# Mutating a minibinder against a CopC domain-containing protein

The target is a CopC domain-containing protein from Alphaproteobacteria, and the starting design is a helical minibinder of 63 residues.

Target sequence: MLRRTMIAALLVLPGQAVHAQQPAGDVHVLESTPAANAHIGRKSSAFFVRFDRPVDHSKSTLTITHGDKVIERLHPRLESAPEVLFAAAPTLPPGDYKLHWAVITLQGTKAIEGDIPFKVSDQPPQ

Starting design: SAAAAGLGKVKTRREAREVKELAYKEMIDLIANSGGQSPAAQRRMRQLFRIIQELQRLERELP

Backbone model:
């Protein structure tokens, strides 16, 4: 029996937590390299952040910070996926860092931001 | 690769999403295993991103 008529009516109903499009500036990181709170060695090959929806690569940024200071502004590759910011990883001295992301979704006009904390260390003798 | 083979078999939006997840897993494994720095790994990452871009397009277009 039925049908898309009922499905169309259900799609108009608000309140289900399953909006494939949550235009209210709600974007989330699905996965990243480095992962949140990851402990990486002296060198990483790439930084990769995947979101739950496409982002505007020309208006979105990745920045490495240490405390309040910007260490390096990364240049996300344009030939990645619509929902991914991907950039070459710099060599970093040991320390506590954040990968700061700021994105604008394809349907949004306001930047949404967040941090992915990570640590770089040498493996010192204990 | 499993993602490349799966791309040729996609007929629905759900299948496109499933193959896209395989491609992301390959990408993450490649980066995590330090193979992302070699010329061969860079070529594979570019291939995987092209596959992912096509799957994203199919996901929008398929039933």
């Amino acid at each position: 029996m039925l049908r898309r008529t009922m499905i169309a009516a259900l799609l108009v109903l608000p309140g289900q937590a399953v909006h494939a499009q949550q235009p209210a500036g709600d974007v989330h990181v699905l996965e990243s390299t480095p992962a949140a709170n990851a402990h990486i060695g002296r060198k990483s090959s790439a930084f990769f952040v995947r979101f739950d929806r496409p982002v505007d690569h020309s208006k979105s940024t990745l920045t490495i910070t240490h405390g309040d200071k910007v260490i390096e502004r990364l240049h996300p590759r344009l030939e990645s996926a619509p929902e991914v910011l991907f950039a070459a990883a710099p060599t970093l001295p040991p320390g506590d860092y954040k990968l700061h992301w700021a994105v604008i979704t394809l349907q949004g006009t306001k930047a949404i931001e967040g941090d992915i904390p990570f640590k770089v260390s040498d493996q010192p003798p204990q | 690769s499993a993602a490349a083979a799966g791309l040729g078999k996609v007929k629905t939006r759900r299948e496109a999403r499933e193959v896209k997840e395989l491609a992301y897993k390959e990408m993450i494994d490649l980066i995590a295993n330090s193979g992302g720095q070699s010329p061969a790994a860079q070529r594979r990452m570019r291939q995987l991103f092209r596959i992912i871009q096509e799957l994203q397009r199919l996901e929008r277009e398929l039933p």

All structures here are predicted, and every effect on binding is computed from the modelled interface rather than measured.

The binder sets helices 2 and 3 against a patch of target strands and their neighbouring loops. From helix 2, Tyr24, Met27, Ile28 and Ile31 gather around target Phe48, with Ile31 also reaching target Thr33. Tyr24 extends over target Arg50, Glu83 and Val84 and hydrogen-bonds to Glu83. Binder Lys20 and Glu21 form salt bridges with target Glu83 and Arg50, respectively.

In the loop between these helices, Gln37 rests on target Ser45. From helix 3, Met45 meets target Phe86, while Phe49 lies among target Phe48, Ser80, Ala81, Val84 and Phe86. Binder Ile52 touches target Ala81, and Gln53 hydrogen-bonds to the backbone of target Ser80.

Each mutant is made from, and compared with, the baseline, meaning the best design so far.

## 1. K20T and Q56N

With K20T in helix 2 and Q56N in helix 3, predicted affinity decreases sharply. In the baseline, Lys20 pairs with target Glu83, while Gln56 only grazes target Pro82 and Glu83. The mutant cannot be placed reliably, so its contacts are unknown. Threonine is uncharged and cannot keep the salt bridge, but this pair does not separate the effects of the two mutations. Neither is kept.

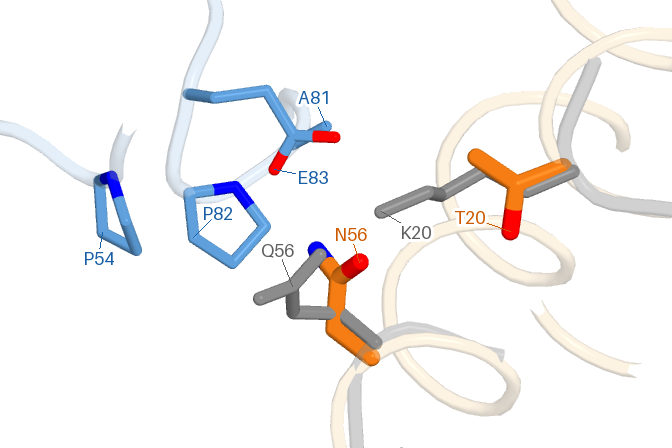
K20T and Q56N laid onto the baseline pose near target Pro54, Ala81, Pro82 and Glu83, with old side chains gray, new ones orange and target residues blue. The close-ups each come from a single predicted structure, whose polar contacts are dashed; a bond that most other predictions lack is treated as absent in the text.

## 2. A32H

A32H, in helix 2, leaves computed binding about the same. Ala32 has no consistent contact with the target, and the larger histidine just brushes target Thr33. So light a touch at the rim probably buries too little surface to matter. The baseline keeps alanine.

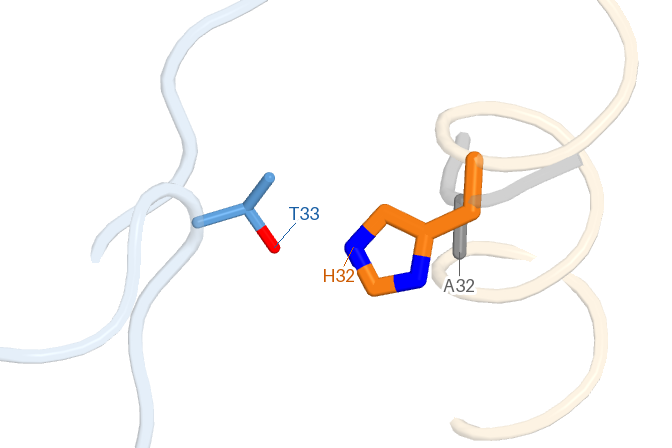
A32H beside target Thr33.

## 3. Y24N and M27V

The mutant carrying Y24N and M27V is a much poorer predicted binder. Both original helix 2 residues lie against target Phe48, and Tyr24 also contacts target Arg50, Glu83 and Val84. No dependable model of the new complex emerges. Shortening both side chains plausibly uncovers this patch, though the share of each mutation is unclear. The baseline stands.

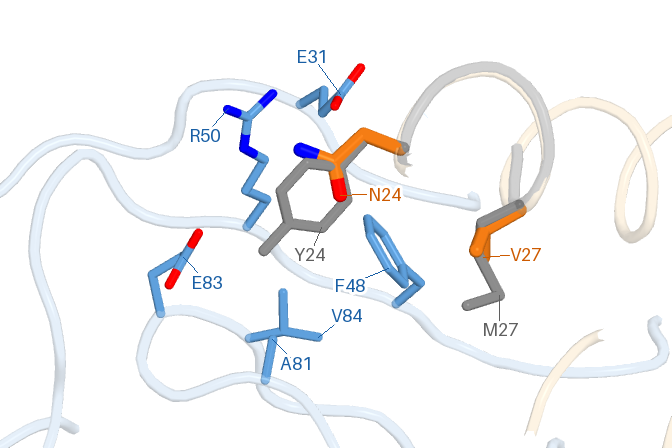
Y24N and M27V laid onto the baseline pose, with target Phe48, Arg50, Glu83 and Val84.

## 4. Y24D

Computed binding goes down steeply with Y24D, and the mutation is dropped. The mutant's position on the target is uncertain, but the chemistry suggests two costs. Aspartate lacks the ring that covers target Phe48 and Val84, and it brings a negative charge toward target Glu83, the tyrosine's hydrogen-bond partner.

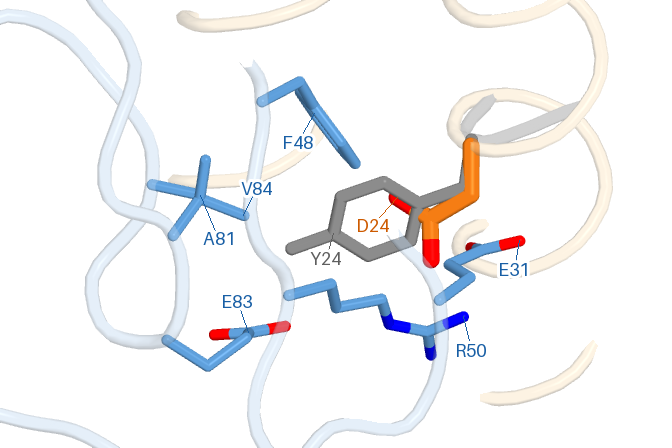
Y24D superimposed on the baseline pose among target Glu31, Phe48, Arg50, Glu83 and Val84.

## 5. E21T and F49Y

Together, E21T in helix 2 and F49Y in helix 3 are predicted to impair binding severely. Threonine cannot reproduce the salt bridge from Glu21 to target Arg50. Tyrosine adds a hydroxyl to a ring lodged among target Phe48, Val84 and Phe86, where a polar group may lack a partner. Either could be responsible, and the modelled complex is too uncertain to tell. Both are discarded.

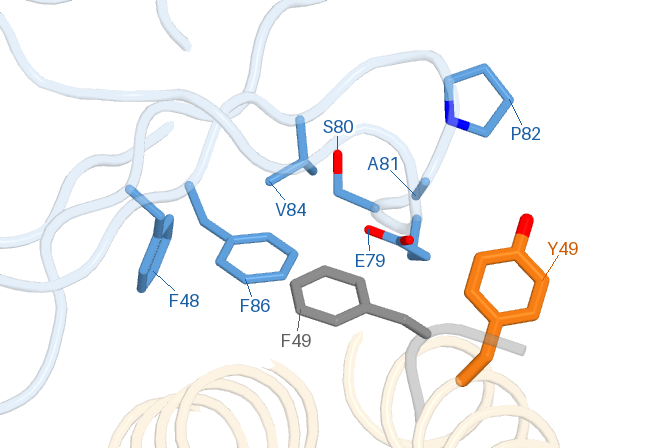
F49Y with target Phe48, Ser80, Ala81, Val84 and Phe86.

## 6. M27L

M27L comes out about level with the baseline in the prediction. Leucine rests on target Phe48 just as methionine does, and binder Ile31 picks up a contact with target Phe86. One medium-sized hydrophobic side chain seems able to stand in for another here. With no clear gain, Met27 stays.

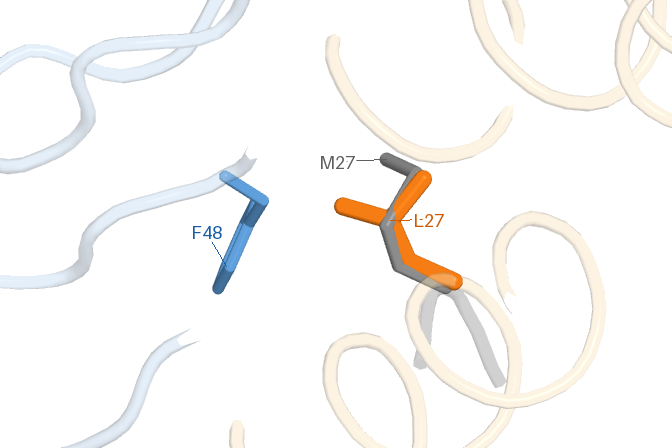
M27L next to target Phe48.

## 7. Y24I

Predicted affinity decreases greatly with Y24I, which is not kept. Isoleucine is hydrophobic, but it is short, branched and unable to make the tyrosine's hydrogen bond to target Glu83. Its contacts cannot be assigned with confidence. The result suggests that hydrophobicity alone does not replace a flat ring spanning target Phe48, Arg50 and Val84.

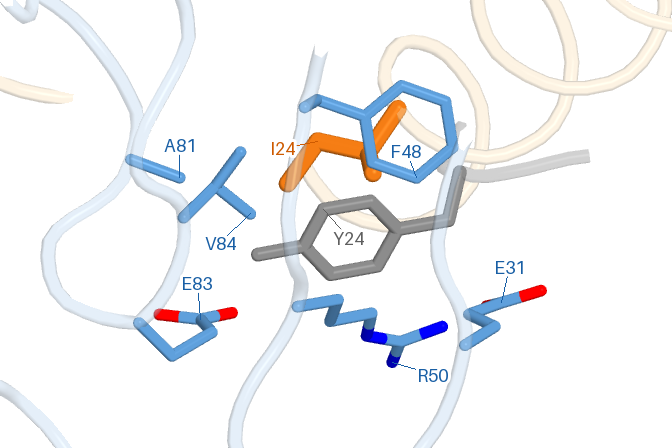
Y24I with target Phe48, Arg50, Glu83 and Val84.

## 8. Y24N

On its own, Y24N comes out far behind in the prediction. There is again no trustworthy placement of the binder. Asparagine can form hydrogen bonds, but it probably lacks the length to reach target Glu83 and the surface to cover target Phe48. This mutation alone is enough for a loss like that of mutant 3. The baseline is unchanged.

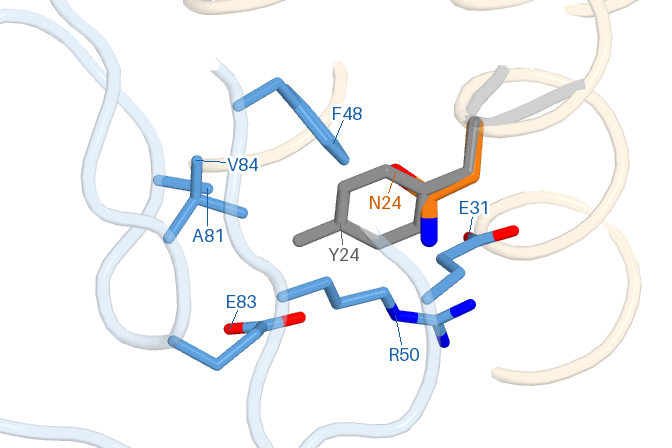
Y24N laid onto the baseline pose near target Phe48, Arg50, Glu83 and Val84.

## 9. M27F

M27F gives a poorer predicted binder and is set aside. Flexible Met27 fits against target Phe48, as does leucine in mutant 6, whereas the phenylalanine mutant has no well-defined binding mode. A bulky, rigid ring may crowd the space around target Phe48, which several binder side chains already share.

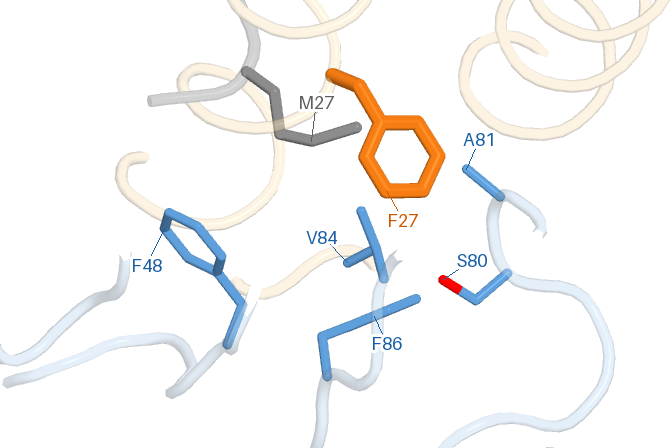
M27F with target Phe48, Ser80, Ala81, Val84 and Phe86.

## 10. Y24F

Computed binding goes down with Y24F, though less than with aspartate, isoleucine or asparagine. Phenylalanine keeps the ring and removes only the hydroxyl that bonds to target Glu83. Although the mutant's pose is unreliable, the series suggests that both ring and hydroxyl contribute. Tyr24 remains.

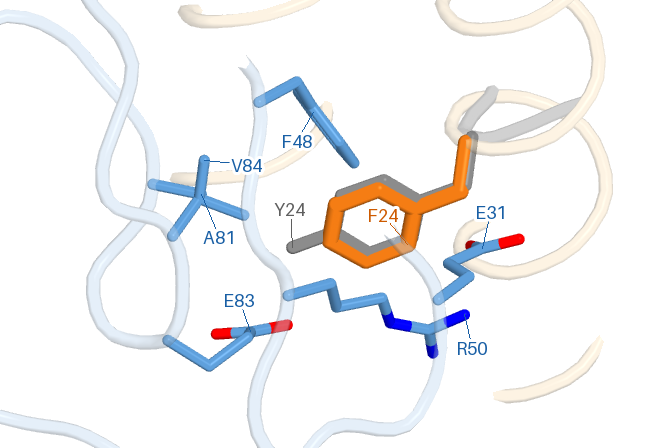
Y24F superimposed on the baseline pose, with target Phe48, Arg50, Glu83 and Val84.

## 11. F49L

F49L is predicted to impair binding strongly. Binder Phe49 bridges target strand residues Phe48, Val84 and Phe86 and target loop residues Ser80 and Ala81. The prediction does not settle where leucine would sit, but a smaller, nonaromatic side chain probably fills this broad site poorly. The starting design is still the baseline.

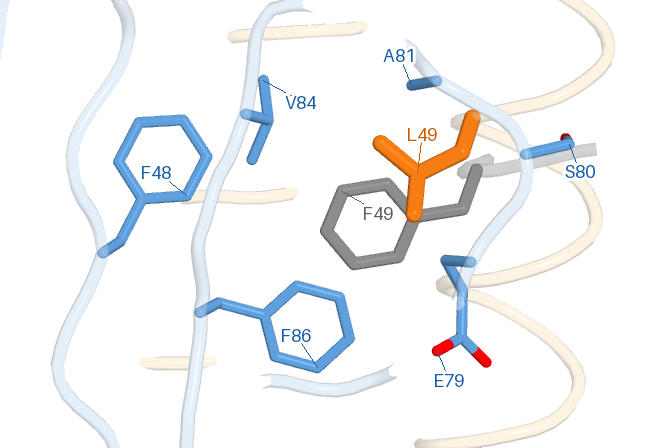
F49L among target Phe48, Ser80, Ala81, Val84 and Phe86.

## 12. G35D and G36M

With G35D and G36M in the binder's loop, predicted affinity increases. Gly35 has no lasting contact, and Gly36 only skims target Ser45. In the mutant, Met36 lies against target Ser45 and Ala46 and makes a backbone hydrogen bond to Ser45, while Asp35 touches that serine lightly.

Elsewhere, binder Ile31 gains target Phe86, Tyr24 loses its packing against target Glu83, and Phe49 loses target Phe48. Binder Lys20 also comes near the like charge of target Arg50. The new loop contacts plausibly outweigh these costs, and replacing two glycines may stiffen the loop, but neither mutation can be credited alone. Both enter the baseline.

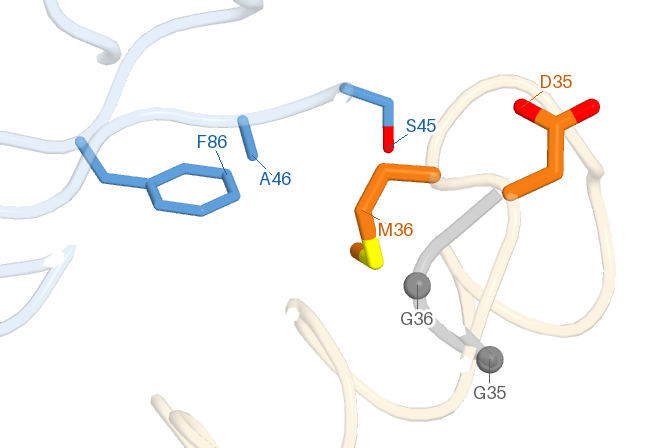
G35D and G36M with target Ser45, Ala46 and Phe86.

## 13. Q56N

The Q56N mutant is a better predicted binder and becomes the baseline. Before the mutation, Gln56 leans on target Pro82 and hydrogen-bonds to target Glu83. Asn56 keeps the bond without the proline contact, and binder Lys20 no longer sits close to target Arg50. The shorter amide may hold the bond at a smaller cost in flexibility, and reduced repulsion may help. This points to K20T as the likelier problem in mutant 1, although the binder's loop differs between the two tests.

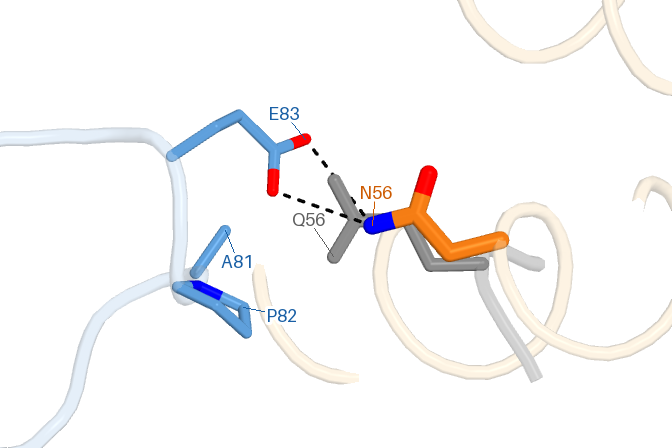
Q56N beside target Ala81, Pro82 and Glu83.

## 14. I28G and M36I

Combining I28G in helix 2 with M36I in the loop sends computed binding far down. Gly28 loses the contact that isoleucine makes with target Phe48. Ile36 still lies on target Ser45 and Ala46, but the backbone hydrogen bonds to Ser45 from binder positions 34 and 36 disappear. Binder Ile31 also loses target Phe86, and Phe49 loses target Val84.

Glycine may leave a gap and weaken the helix, while a β-branched residue may reshape the loop. The effects cannot be separated, and neither mutation is kept.

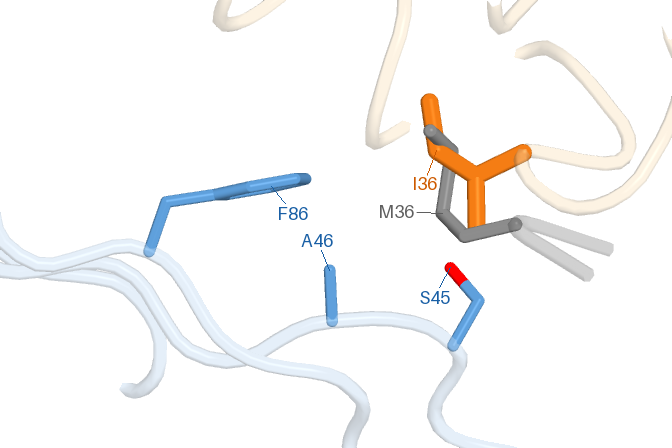
M36I with target Ser45, Ala46 and Phe86.

## 15. Q53R

Predicted affinity is essentially unchanged by Q53R in helix 3. Gln53 hydrogen-bonds to the backbone of target Ser80 and touches target Pro82, whereas Arg53 bonds to the backbone of target Glu79. This looks like an even trade along the same target loop. The baseline keeps glutamine.

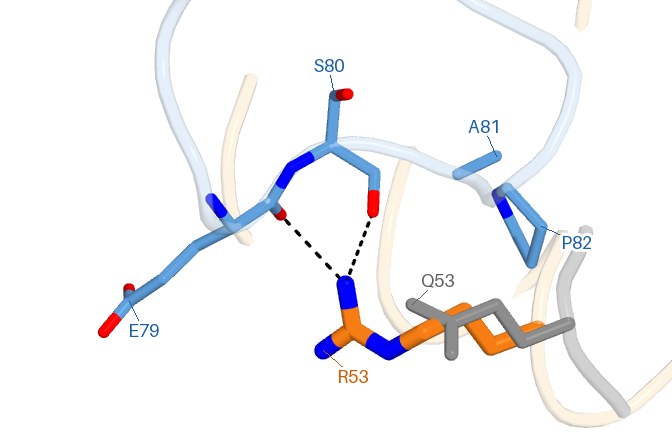
Q53R near target Glu79, Ser80, Ala81 and Pro82.

## 16. M27V

M27V comes out ahead in the prediction and is carried forward. Valine keeps the contact with target Phe48, and the only other difference is that binder Phe49 loses target Ala81, so the contacts do not explain the gain. A compact side chain may fit more easily, consistent with neutral leucine and unfavorable phenylalanine on the starting design. The result also supports Y24N as the source of the loss in mutant 3.

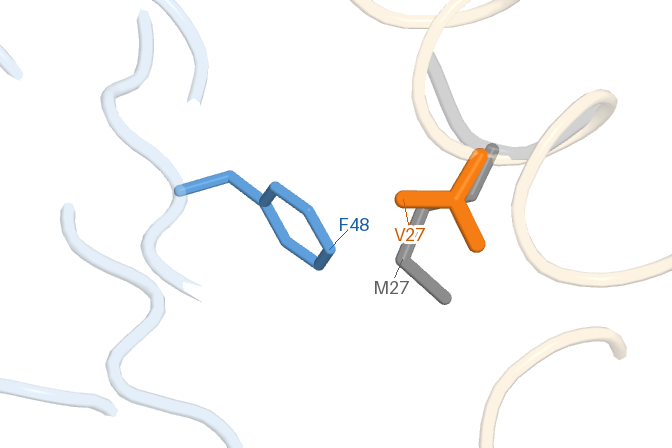
M27V next to target Phe48.

## The final design

The best design in the series is mutant 16, which carries M27V, G35D, G36M and Q56N. It is a far better predicted binder than the start, and its interface is modelled with confidence.

Final sequence: SAAAAGLGKVKTRREAREVKELAYKEVIDLIANSDMQSPAAQRRMRQLFRIIQELNRLERELP

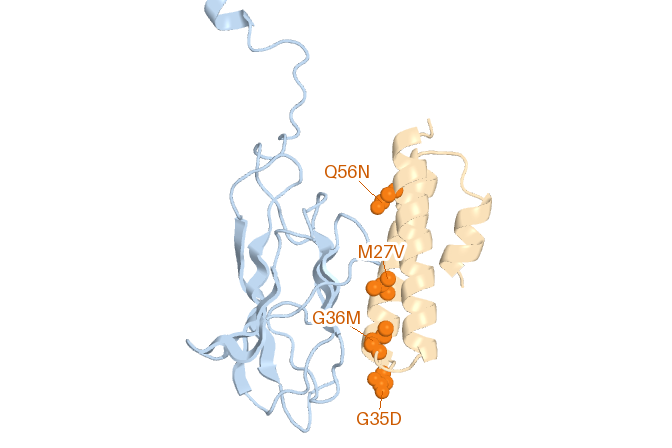
The whole final complex, with the target pale blue, the binder pale orange and the side chains that differ from the start as orange spheres.

## What this target wants from a binder

The predictions favor hydrophobic cover over target Phe48, Val84 and Phe86, built around two aromatic binder residues. Position 24 prefers tyrosine, whose ring spans the patch and whose hydroxyl reaches target Glu83. Position 49 does best with phenylalanine. Around them, binder Ile28, Ile31 and Met45 supply nonpolar packing, and position 27 suits an aliphatic residue, with valine the best of those tried.

At the edges, the favored design pairs Glu21 with target Arg50 and uses the short amide of Asn56 to bond to target Glu83. Either glutamine or arginine at binder position 53 can reach the target's loop backbone. The binder's own loop does better with Asp35 and Met36 together than with two glycines, gaining packing and backbone hydrogen bonding around target Ser45.

The predictions argue against removing the ring at binder position 24 or 49, dropping the Tyr24 hydroxyl, or placing phenylalanine at 27. K20T, E21T, F49Y, I28G and M36I also call for caution, though each appears only in a double mutant and its individual cost is unknown.